The binder covers an arginine-rich surface of a bacterial HTH arsR-type domain-containing protein, made up of one helix and the loops and strands beside it. It is a helical minibinder of 93 residues, changed here by a script that builds each variant on the best design so far. None of these binders has been made or assayed, so every structure and outcome is a computed prediction.

Target sequence: MRLGPLLQAFGDPLRQHIVRRLAADGEAGCGDIDLPVTRATGSYHFRVLRQAGWTHTRRIGRERYISLRREDLETRFPGLLTALLKAADEDAA

Starting binder: MSAKEQAKKLEKLLKEELKAEDYDEAEDLLVQLEEIIEKMLKENPKNIRILKEVFDRVGKKEPAFFYIFKSGLKKSGADEEIVKAFLKLLENN

Predicted structure:
């Protein structure tokens, strides 16, 4: 988990929305995250977050559940998640 | 499987990706798309011309497809000059 890739992945407003949703509500089915894009584009965004180290994907049969790697993030970068989400909220206001 | 047959399969899967009804289907199709692109370029780097034709027909309206083609190129071990040339072709169309 490296800072540069994490920040690059978080720079997109849609990926900020996904992270915020997971931080607030915990693990979710990918289909339960409401995104204003096609399934193809949504899948790309989920992959970017996973590859950067933001999320973990758990597969149960044909369903995919996505969650934040919250403990890993806090261990590696204490306070970063909270600070980034606060900044993103202020930027969106 | 010939380059022509691989290109036909790629185009079929791109069209299926546009119609994907859930994220499990969309992600499975993304993996298959990347594998075909990687294989075509490992077999013959000149297949990049065929890939551009497929992208022009089906891919340029969907943002995720630009990234899938880029990812498959990088996985193929294509040298940086070939990757840059392909990305330039996509931007000009």
């Amino acid at each position: 988990m490296r800072l540069g890739p994490l920040l690059q992945a978080f720079g997109d407003p849609l990926r900020q929305h996904i992270v915020r949703r997971l931080a607030a509500d915990g693990e979710a089915g990918c289909g339960d995250i409401d995104l204003p894009v096609t399934r193809a584009t949504g899948s790309y965004h989920f992959r970017v977050l996973r590859q950067a180290g933001w999320t973990h994907t758990r597969r149960i049969g044909r369903e995919r559940y996505i969650s934040l790697r919250r403990e890993d993030l806090e261990t590696r970068f204490p306070g970063l998640l909270t600070a980034l989400l606060k900044a993103a909220d202020e930027d969106a206001a | 499987m010939s380059a022509k047959e691989q290109a036909k399969k790629l185009e079929k899967l791109l069209k299926e990706e546009l119609k994907a009804e859930d994220y499990d289907e969309a992600e499975d199709l993304l993996v298959q798309l990347e594998e075909i692109i990687e294989k075509m370029l490992k077999e013959n780097p000149k297949n990049i011309r065929i890939l551009k034709e497929v992208f022009d027909r089906v891919g340029k309206k969907e943002p995720a497809f630009f990234y899938i083609f880029k990812s498959g190129l990088k996985k193929s071990g294509a040298d940086e000059e070939i990757v840059k040339a392909f990305l330039k072709l996509l931007e000009n169309n």

The first substitution is E62->R, in a binder loop where the glutamate hydrogen-bonds to target T38 and T41 and rests against A40. It is predicted to make the binder less sticky toward the target. No reliable bound structure emerges, perhaps because arginine cannot accept those hydrogen bonds and brings positive charge to an already positive surface.

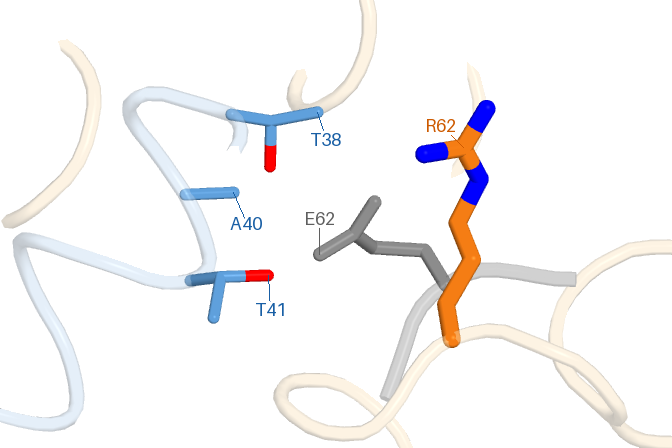
E62->R beside target T38, A40 and T41, with the old side chain gray, the new one orange and target residues blue. Here and below, any dashes link polar atoms that lie close in one sampled model; the text counts only contacts that most of the models share.

V31->G + Y67->L changes a helix 2 valine with no steady target contact and a helix 4 tyrosine that lies against target Y44. The variant is predicted to bind better and is carried forward. Binder L67 still meets Y44, the glycine grazes target R47, and binder A20 gains a backbone hydrogen bond to target R39. Smaller side chains may let the helices settle more comfortably, though neither substitution can be credited alone.

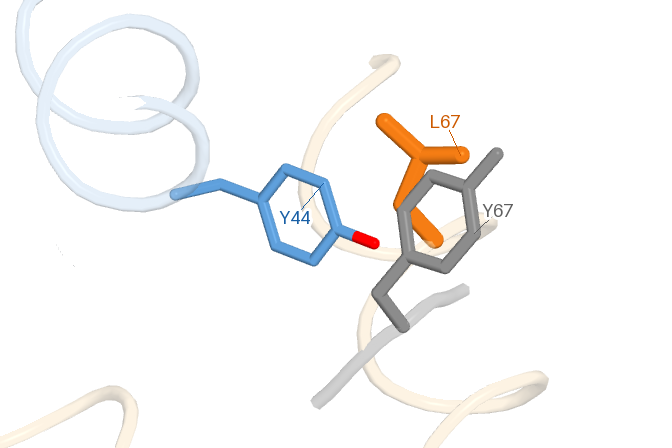
Y67->L beside target Y44.

D24->E lengthens a helix 2 aspartate that forms salt bridges with target R59 and R64 and also touches R62. The prediction places it below the best design so far. Its binding mode is uncertain. Since the charge is unchanged, the extra methylene probably puts the carboxylate in a less useful place.

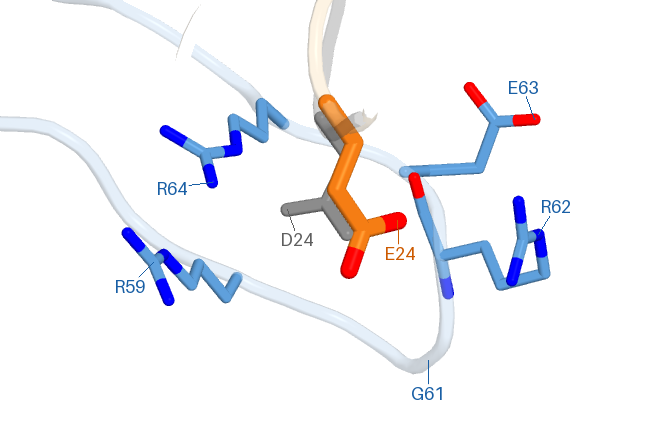
D24->E among target R59, R62 and R64.

E17->D shortens a helix 1 side chain that rests on target A40. The modelled binder becomes far less sticky and has no dependable placement. Aspartate may be too short and polar to cover the alanine, and it is also less favorable in a helix.

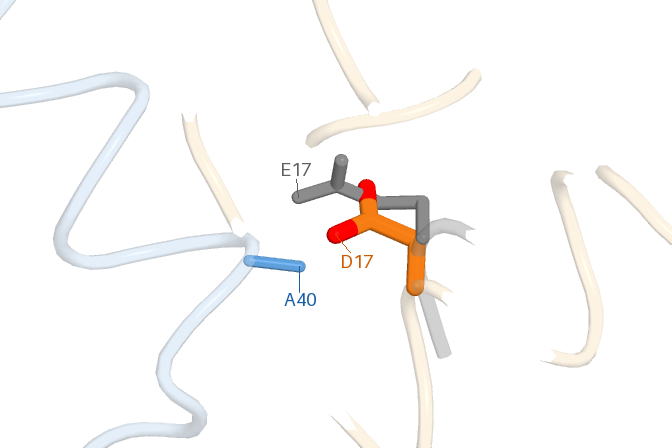
E17->D beside target A40.

In A20->V + A26->G + A78->L, binder loop residue A20 has a backbone hydrogen bond to target R39, helix 2 residue A26 leans on that arginine, and loop residue A78 has no steady contact. The variant is expected to bind better, and all three substitutions stay. V20 keeps the bond, G26 skims target R39 and S43, and L78 remains out of contact. Binder E17 gains a salt bridge and a backbone hydrogen bond to R39, and binder Y23 a backbone hydrogen bond to S43, while some contacts with target R62 and R64 disappear. Together the substitutions may shift the binder toward the target helix.

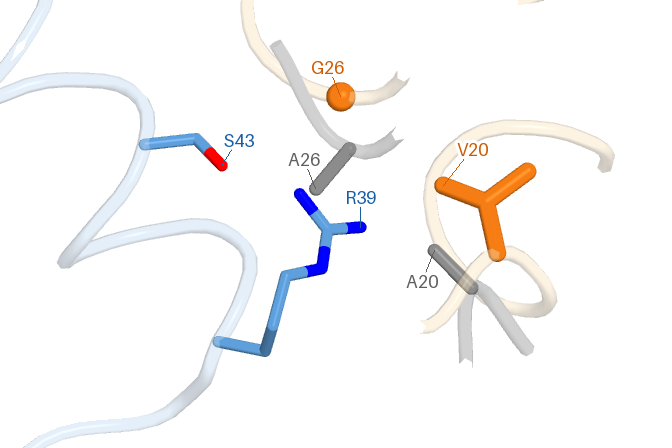
A20->V + A26->G near target R39 and S43.

E27->Q + E34->N neutralizes two helix 2 acids. E27 pairs with target R50 and lies against F46 and R47, while E34 pairs with R47. Computed scoring puts the variant far below the best design so far, with no trustworthy complex. Amides cannot form salt bridges, a likely cause, although the two effects cannot be separated.

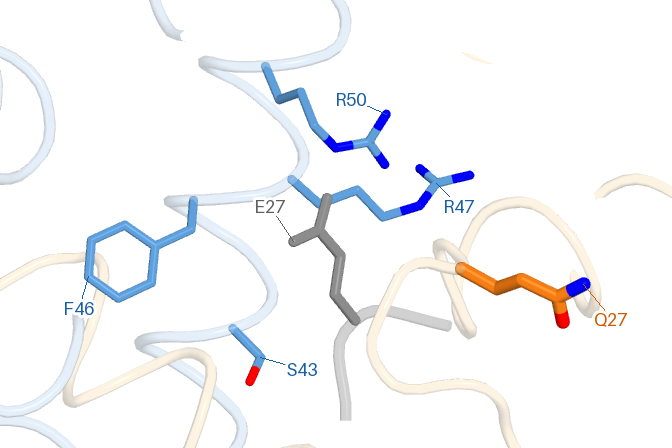
E27->Q overlaid on the earlier design's pose, near target F46, R47 and R50.

E27->D keeps the charge but shortens the side chain that reaches target F46, R47 and R50. It renders the binder far less sticky in the prediction. D27 forms salt bridges with both arginines but no longer packs against F46 or R47. In this design, the lost packing may outweigh the added charge pair.

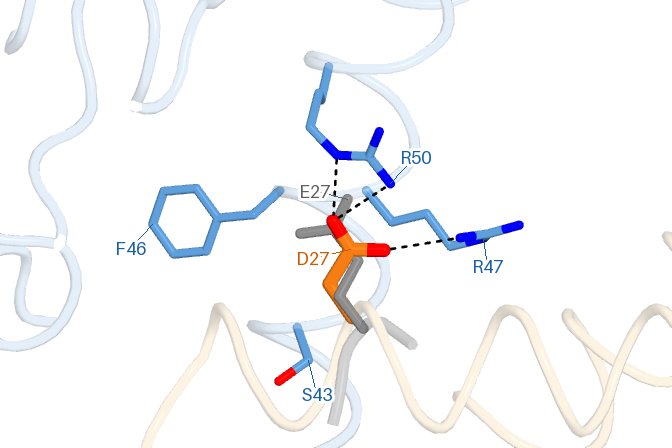
E27->D near target F46, R47 and R50.

D22->E + L30->Q + I68->V alters a loop aspartate paired with target R64, a helix 2 leucine against target S43 and Y44, and a helix 4 isoleucine also against Y44. The variant is predicted to bind far worse and cannot be placed with confidence. Thinner nonpolar cover for Y44 could be responsible, as could the longer acid.

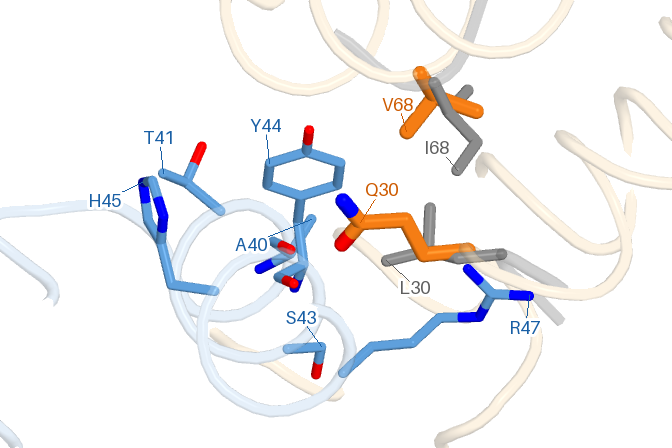
L30->Q + I68->V overlaid on the earlier design's pose, around target S43 and Y44.

D24->E is tried again, now in a design where the aspartate's packing and salt bridge both involve target R64. The calculation ranks it far below the best design so far. Again no clear binding mode appears, which supports the idea that reach matters here as well as charge.

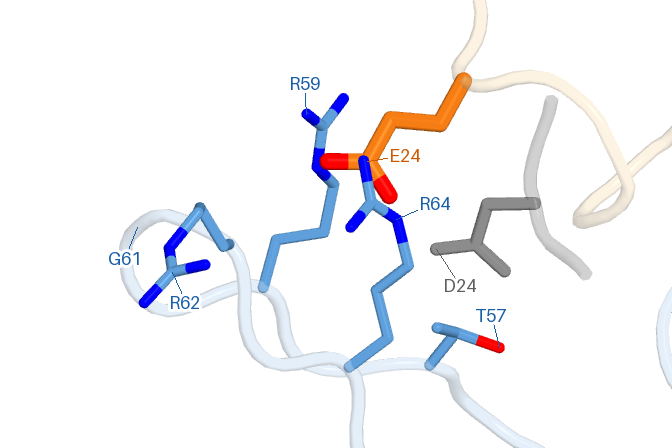
D24->E overlaid on the earlier design's pose, near target T57, R59 and R64.

Y23->R + E34->L replaces two helix 2 residues. The tyrosine nestles among target C30, G31, R39, G42, S43 and F46, and the glutamate pairs with target R47. The binder is predicted to become far less sticky, and its position is unresolved. Putting a positive charge in the aromatic ring's niche and removing a salt bridge are both plausible costs.

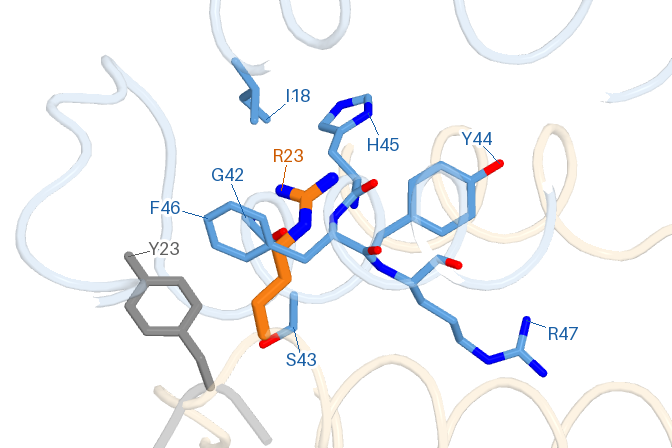
Y23->R overlaid on the earlier design's pose, near target G42, S43 and F46.

Y23->W + G26->L enlarges that same tyrosine and the binder glycine that skims target R39 and S43. The variant is computed to bind far worse. W23 still touches target C30, R39, S43 and F46, but loses target G31, G42 and the backbone hydrogen bond to S43. L26 presses on target R39, A40 and S43, and binder E17 loses its bonds to R39. The combined bulk may prevent a close fit.

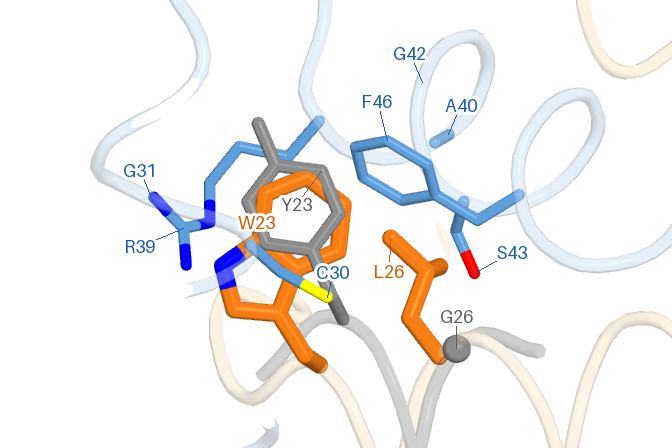
Y23->W + G26->L among target C30, R39, S43 and F46.

D24->E + E27->Q + L67->V changes the binder acids paired with target R64 and R50, along with the leucine on target Y44. Its predicted standing is far below the best design so far, without a credible bound structure. D24->E is already unfavorable alone, so the result says little about the other two.

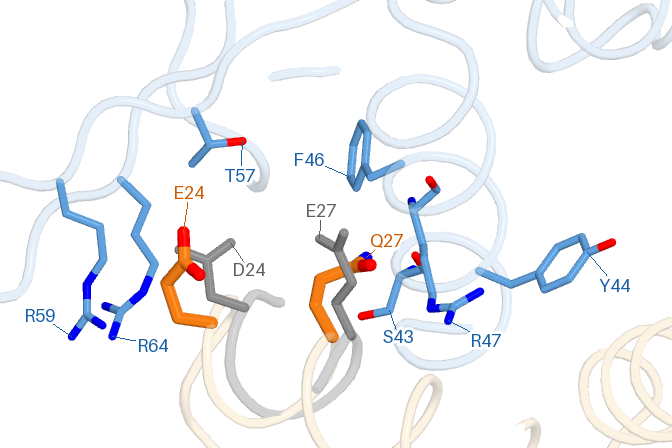
D24->E + E27->Q overlaid on the earlier design's pose, near target F46, R47, R59 and R64.

D24->E + E27->D + K75->N alters the same two acids and a helix 4 lysine that sits near the like charge of target R47. The set leaves the modelled binder far less sticky. E24 now pairs with target R59 while touching R64, D27 pairs with target R47 and R50, and N75 has no steady contact. The charges look well matched, so the contacts do not explain the result, though each acid substitution has already fared poorly alone.

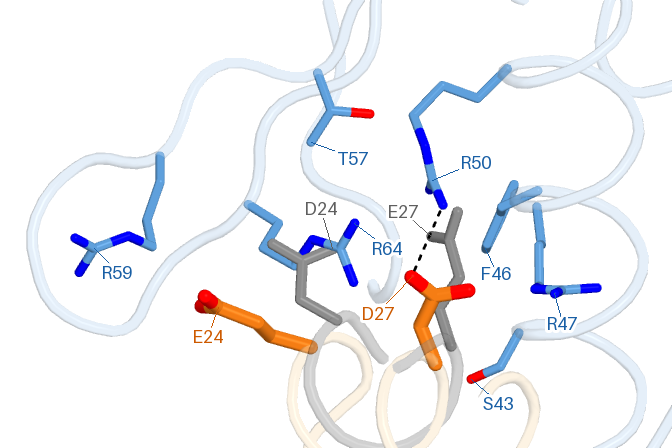
D24->E + E27->D near target R47, R50, R59 and R64.

D22->E alone lengthens the loop acid paired with target R64. This variant is expected to bind far worse, and no reliable complex is found. The loop may need aspartate's shorter reach or its backbone preferences. This substitution could also account for the earlier result with L30->Q + I68->V, leaving their effects unknown.

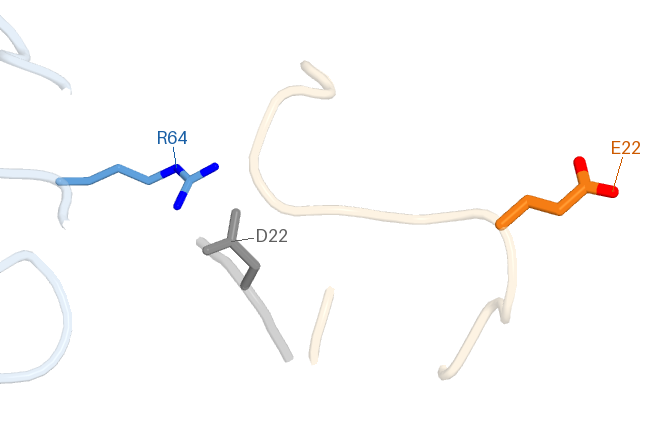
D22->E overlaid on the earlier design's pose, beside target R64.

In E17->M + E21->M + L67->V, binder E17 bonds to target R39 and touches A40, loop residue E21 brushes R39, and L67 lies on target Y44. Scoring predicts a place far below the best design so far. With the binding mode uncertain, the contacts offer no explanation, but losing two acids or shrinking the leucine might contribute.

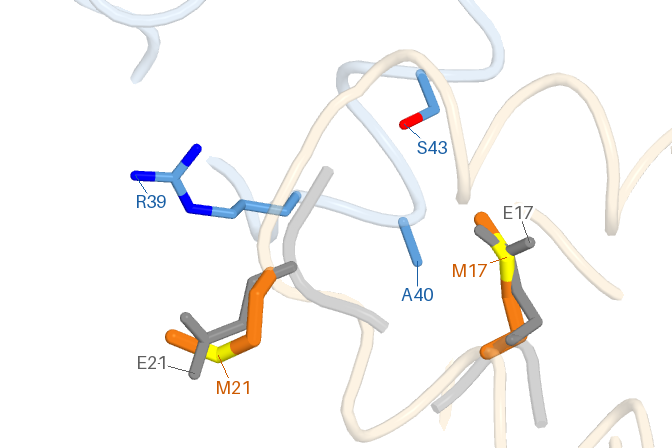
E17->M + E21->M near target R39, A40 and S43.

E17->L puts a nonpolar side chain in place of that glutamate, which has a salt bridge and backbone hydrogen bond to target R39 and rests on A40. It is predicted to make the binder stickier and is kept. L17 retains only the A40 contact. Binder V20 trades its hydrogen bond to R39 for packing, and binder Y23 now touches target I33 and hydrogen-bonds to its backbone, while binder A64 and I68 lose their packing on target T41 and Y44. Leucine probably suits the alanine's methyl group and may let neighboring residues settle differently.

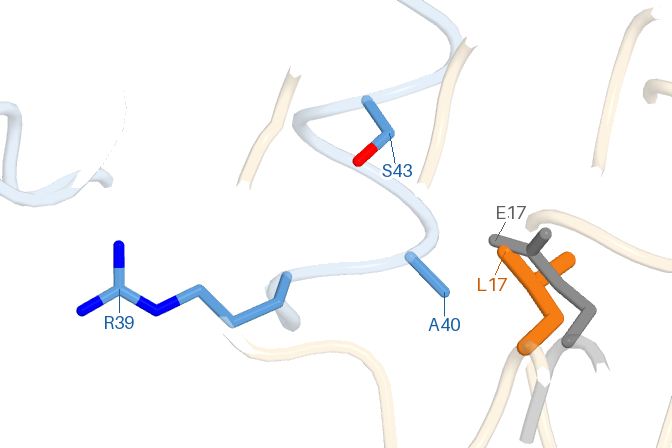
E17->L near target R39, A40 and S43.

E27->D returns on the design carrying L17, with the glutamate still against target F46 and R47 and paired with R50. The variant is predicted to bind better and becomes the best design so far. D27 pairs with both arginines as before, but also lies against R47 and makes a backbone hydrogen bond with it, and binder D24 gains contact with target T57. Only E17->L distinguishes this from the earlier E27->D variant, so the leucine may seat the binder where the shorter acid fits.

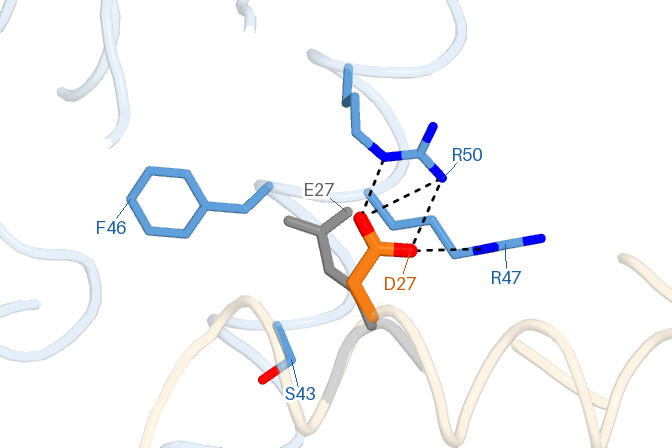
E27->D beside target S43, F46, R47 and R50.

K8->E + G31->V changes a helix 1 lysine with no steady target contact and restores valine where the binder's glycine grazes target R47. The prediction sets it far below the best design so far. E8 makes no steady contact and V31 still only grazes R47. Elsewhere, binder Y23 loses target I33 and binder D22 loses target C30, while binder A64 regains target T41. Valine may tilt helix 2, but an effect of K8->E cannot be excluded.

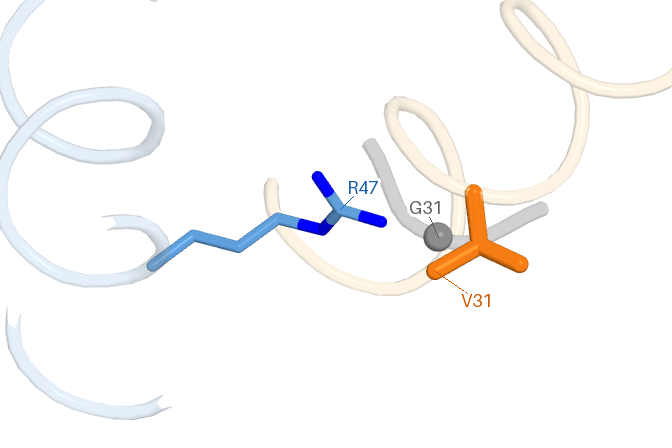
G31->V beside target R47.

E62->Q neutralizes the loop glutamate that hydrogen-bonds to target T38 and T41 and touches A40. The modelled binder is less sticky as a result. Q62 holds no steady target contact despite its similar size, suggesting that the threonines favor a charged hydrogen-bond acceptor.

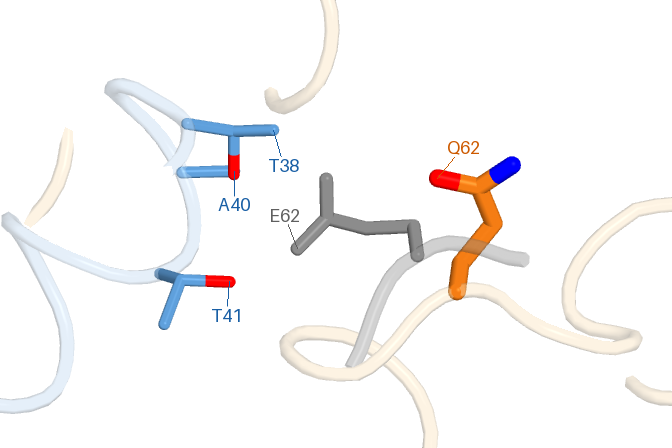
E62->Q beside target T38, A40 and T41.

The best design overall carries E17->L + A20->V + A26->G + E27->D + V31->G + Y67->L + A78->L. It is predicted to bind far better than the starting binder, and its interface is modelled with confidence.

Final binder: MSAKEQAKKLEKLLKELLKVEDYDEGDDLLGQLEEIIEKMLKENPKNIRILKEVFDRVGKKEPAFFLIFKSGLKKSGLDEEIVKAFLKLLENN

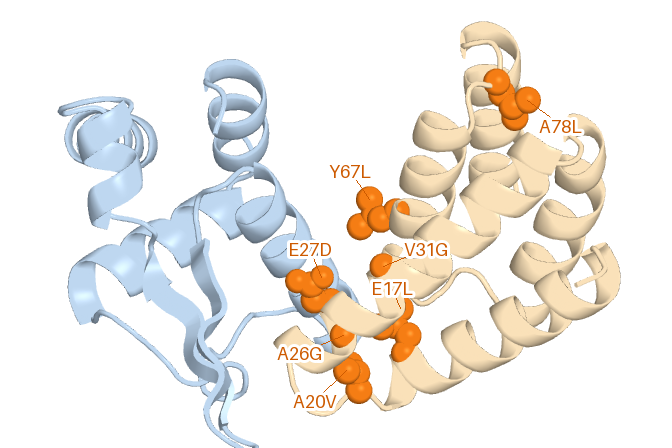
The final complex, with the target pale blue, the binder pale orange and side chains that differ from the start as orange spheres.

Against this target, the predictions favor precisely placed acids around a snug aromatic contact. Binder helix 2 carries most of the interface, with D24 facing target R59 and R64, D27 facing R47 and R50, and E34 facing R47. Binder Y23 fits between the target helix and the loop containing C30, I33 and L35, and binder E62 supplies a carboxylate to target T38 and T41. Nonpolar binder residues complete the surface: L17 on target A40, V20 on target R39, and L30 and L67 on target Y44. Glycine is favored at binder positions 26 and 31, although that evidence comes only from combined substitutions.

The predictions disfavor lengthening binder D22 or D24 to glutamate, placing aspartate at 17, and replacing E62 with arginine or glutamine. Variants that replace Y23 or remove the charge at 27 or 34 also fare poorly, always alongside other changes. The preferred length of the acid at binder position 27 depends on the rest of the design: glutamate is favored with E17, and aspartate once L17 is in place.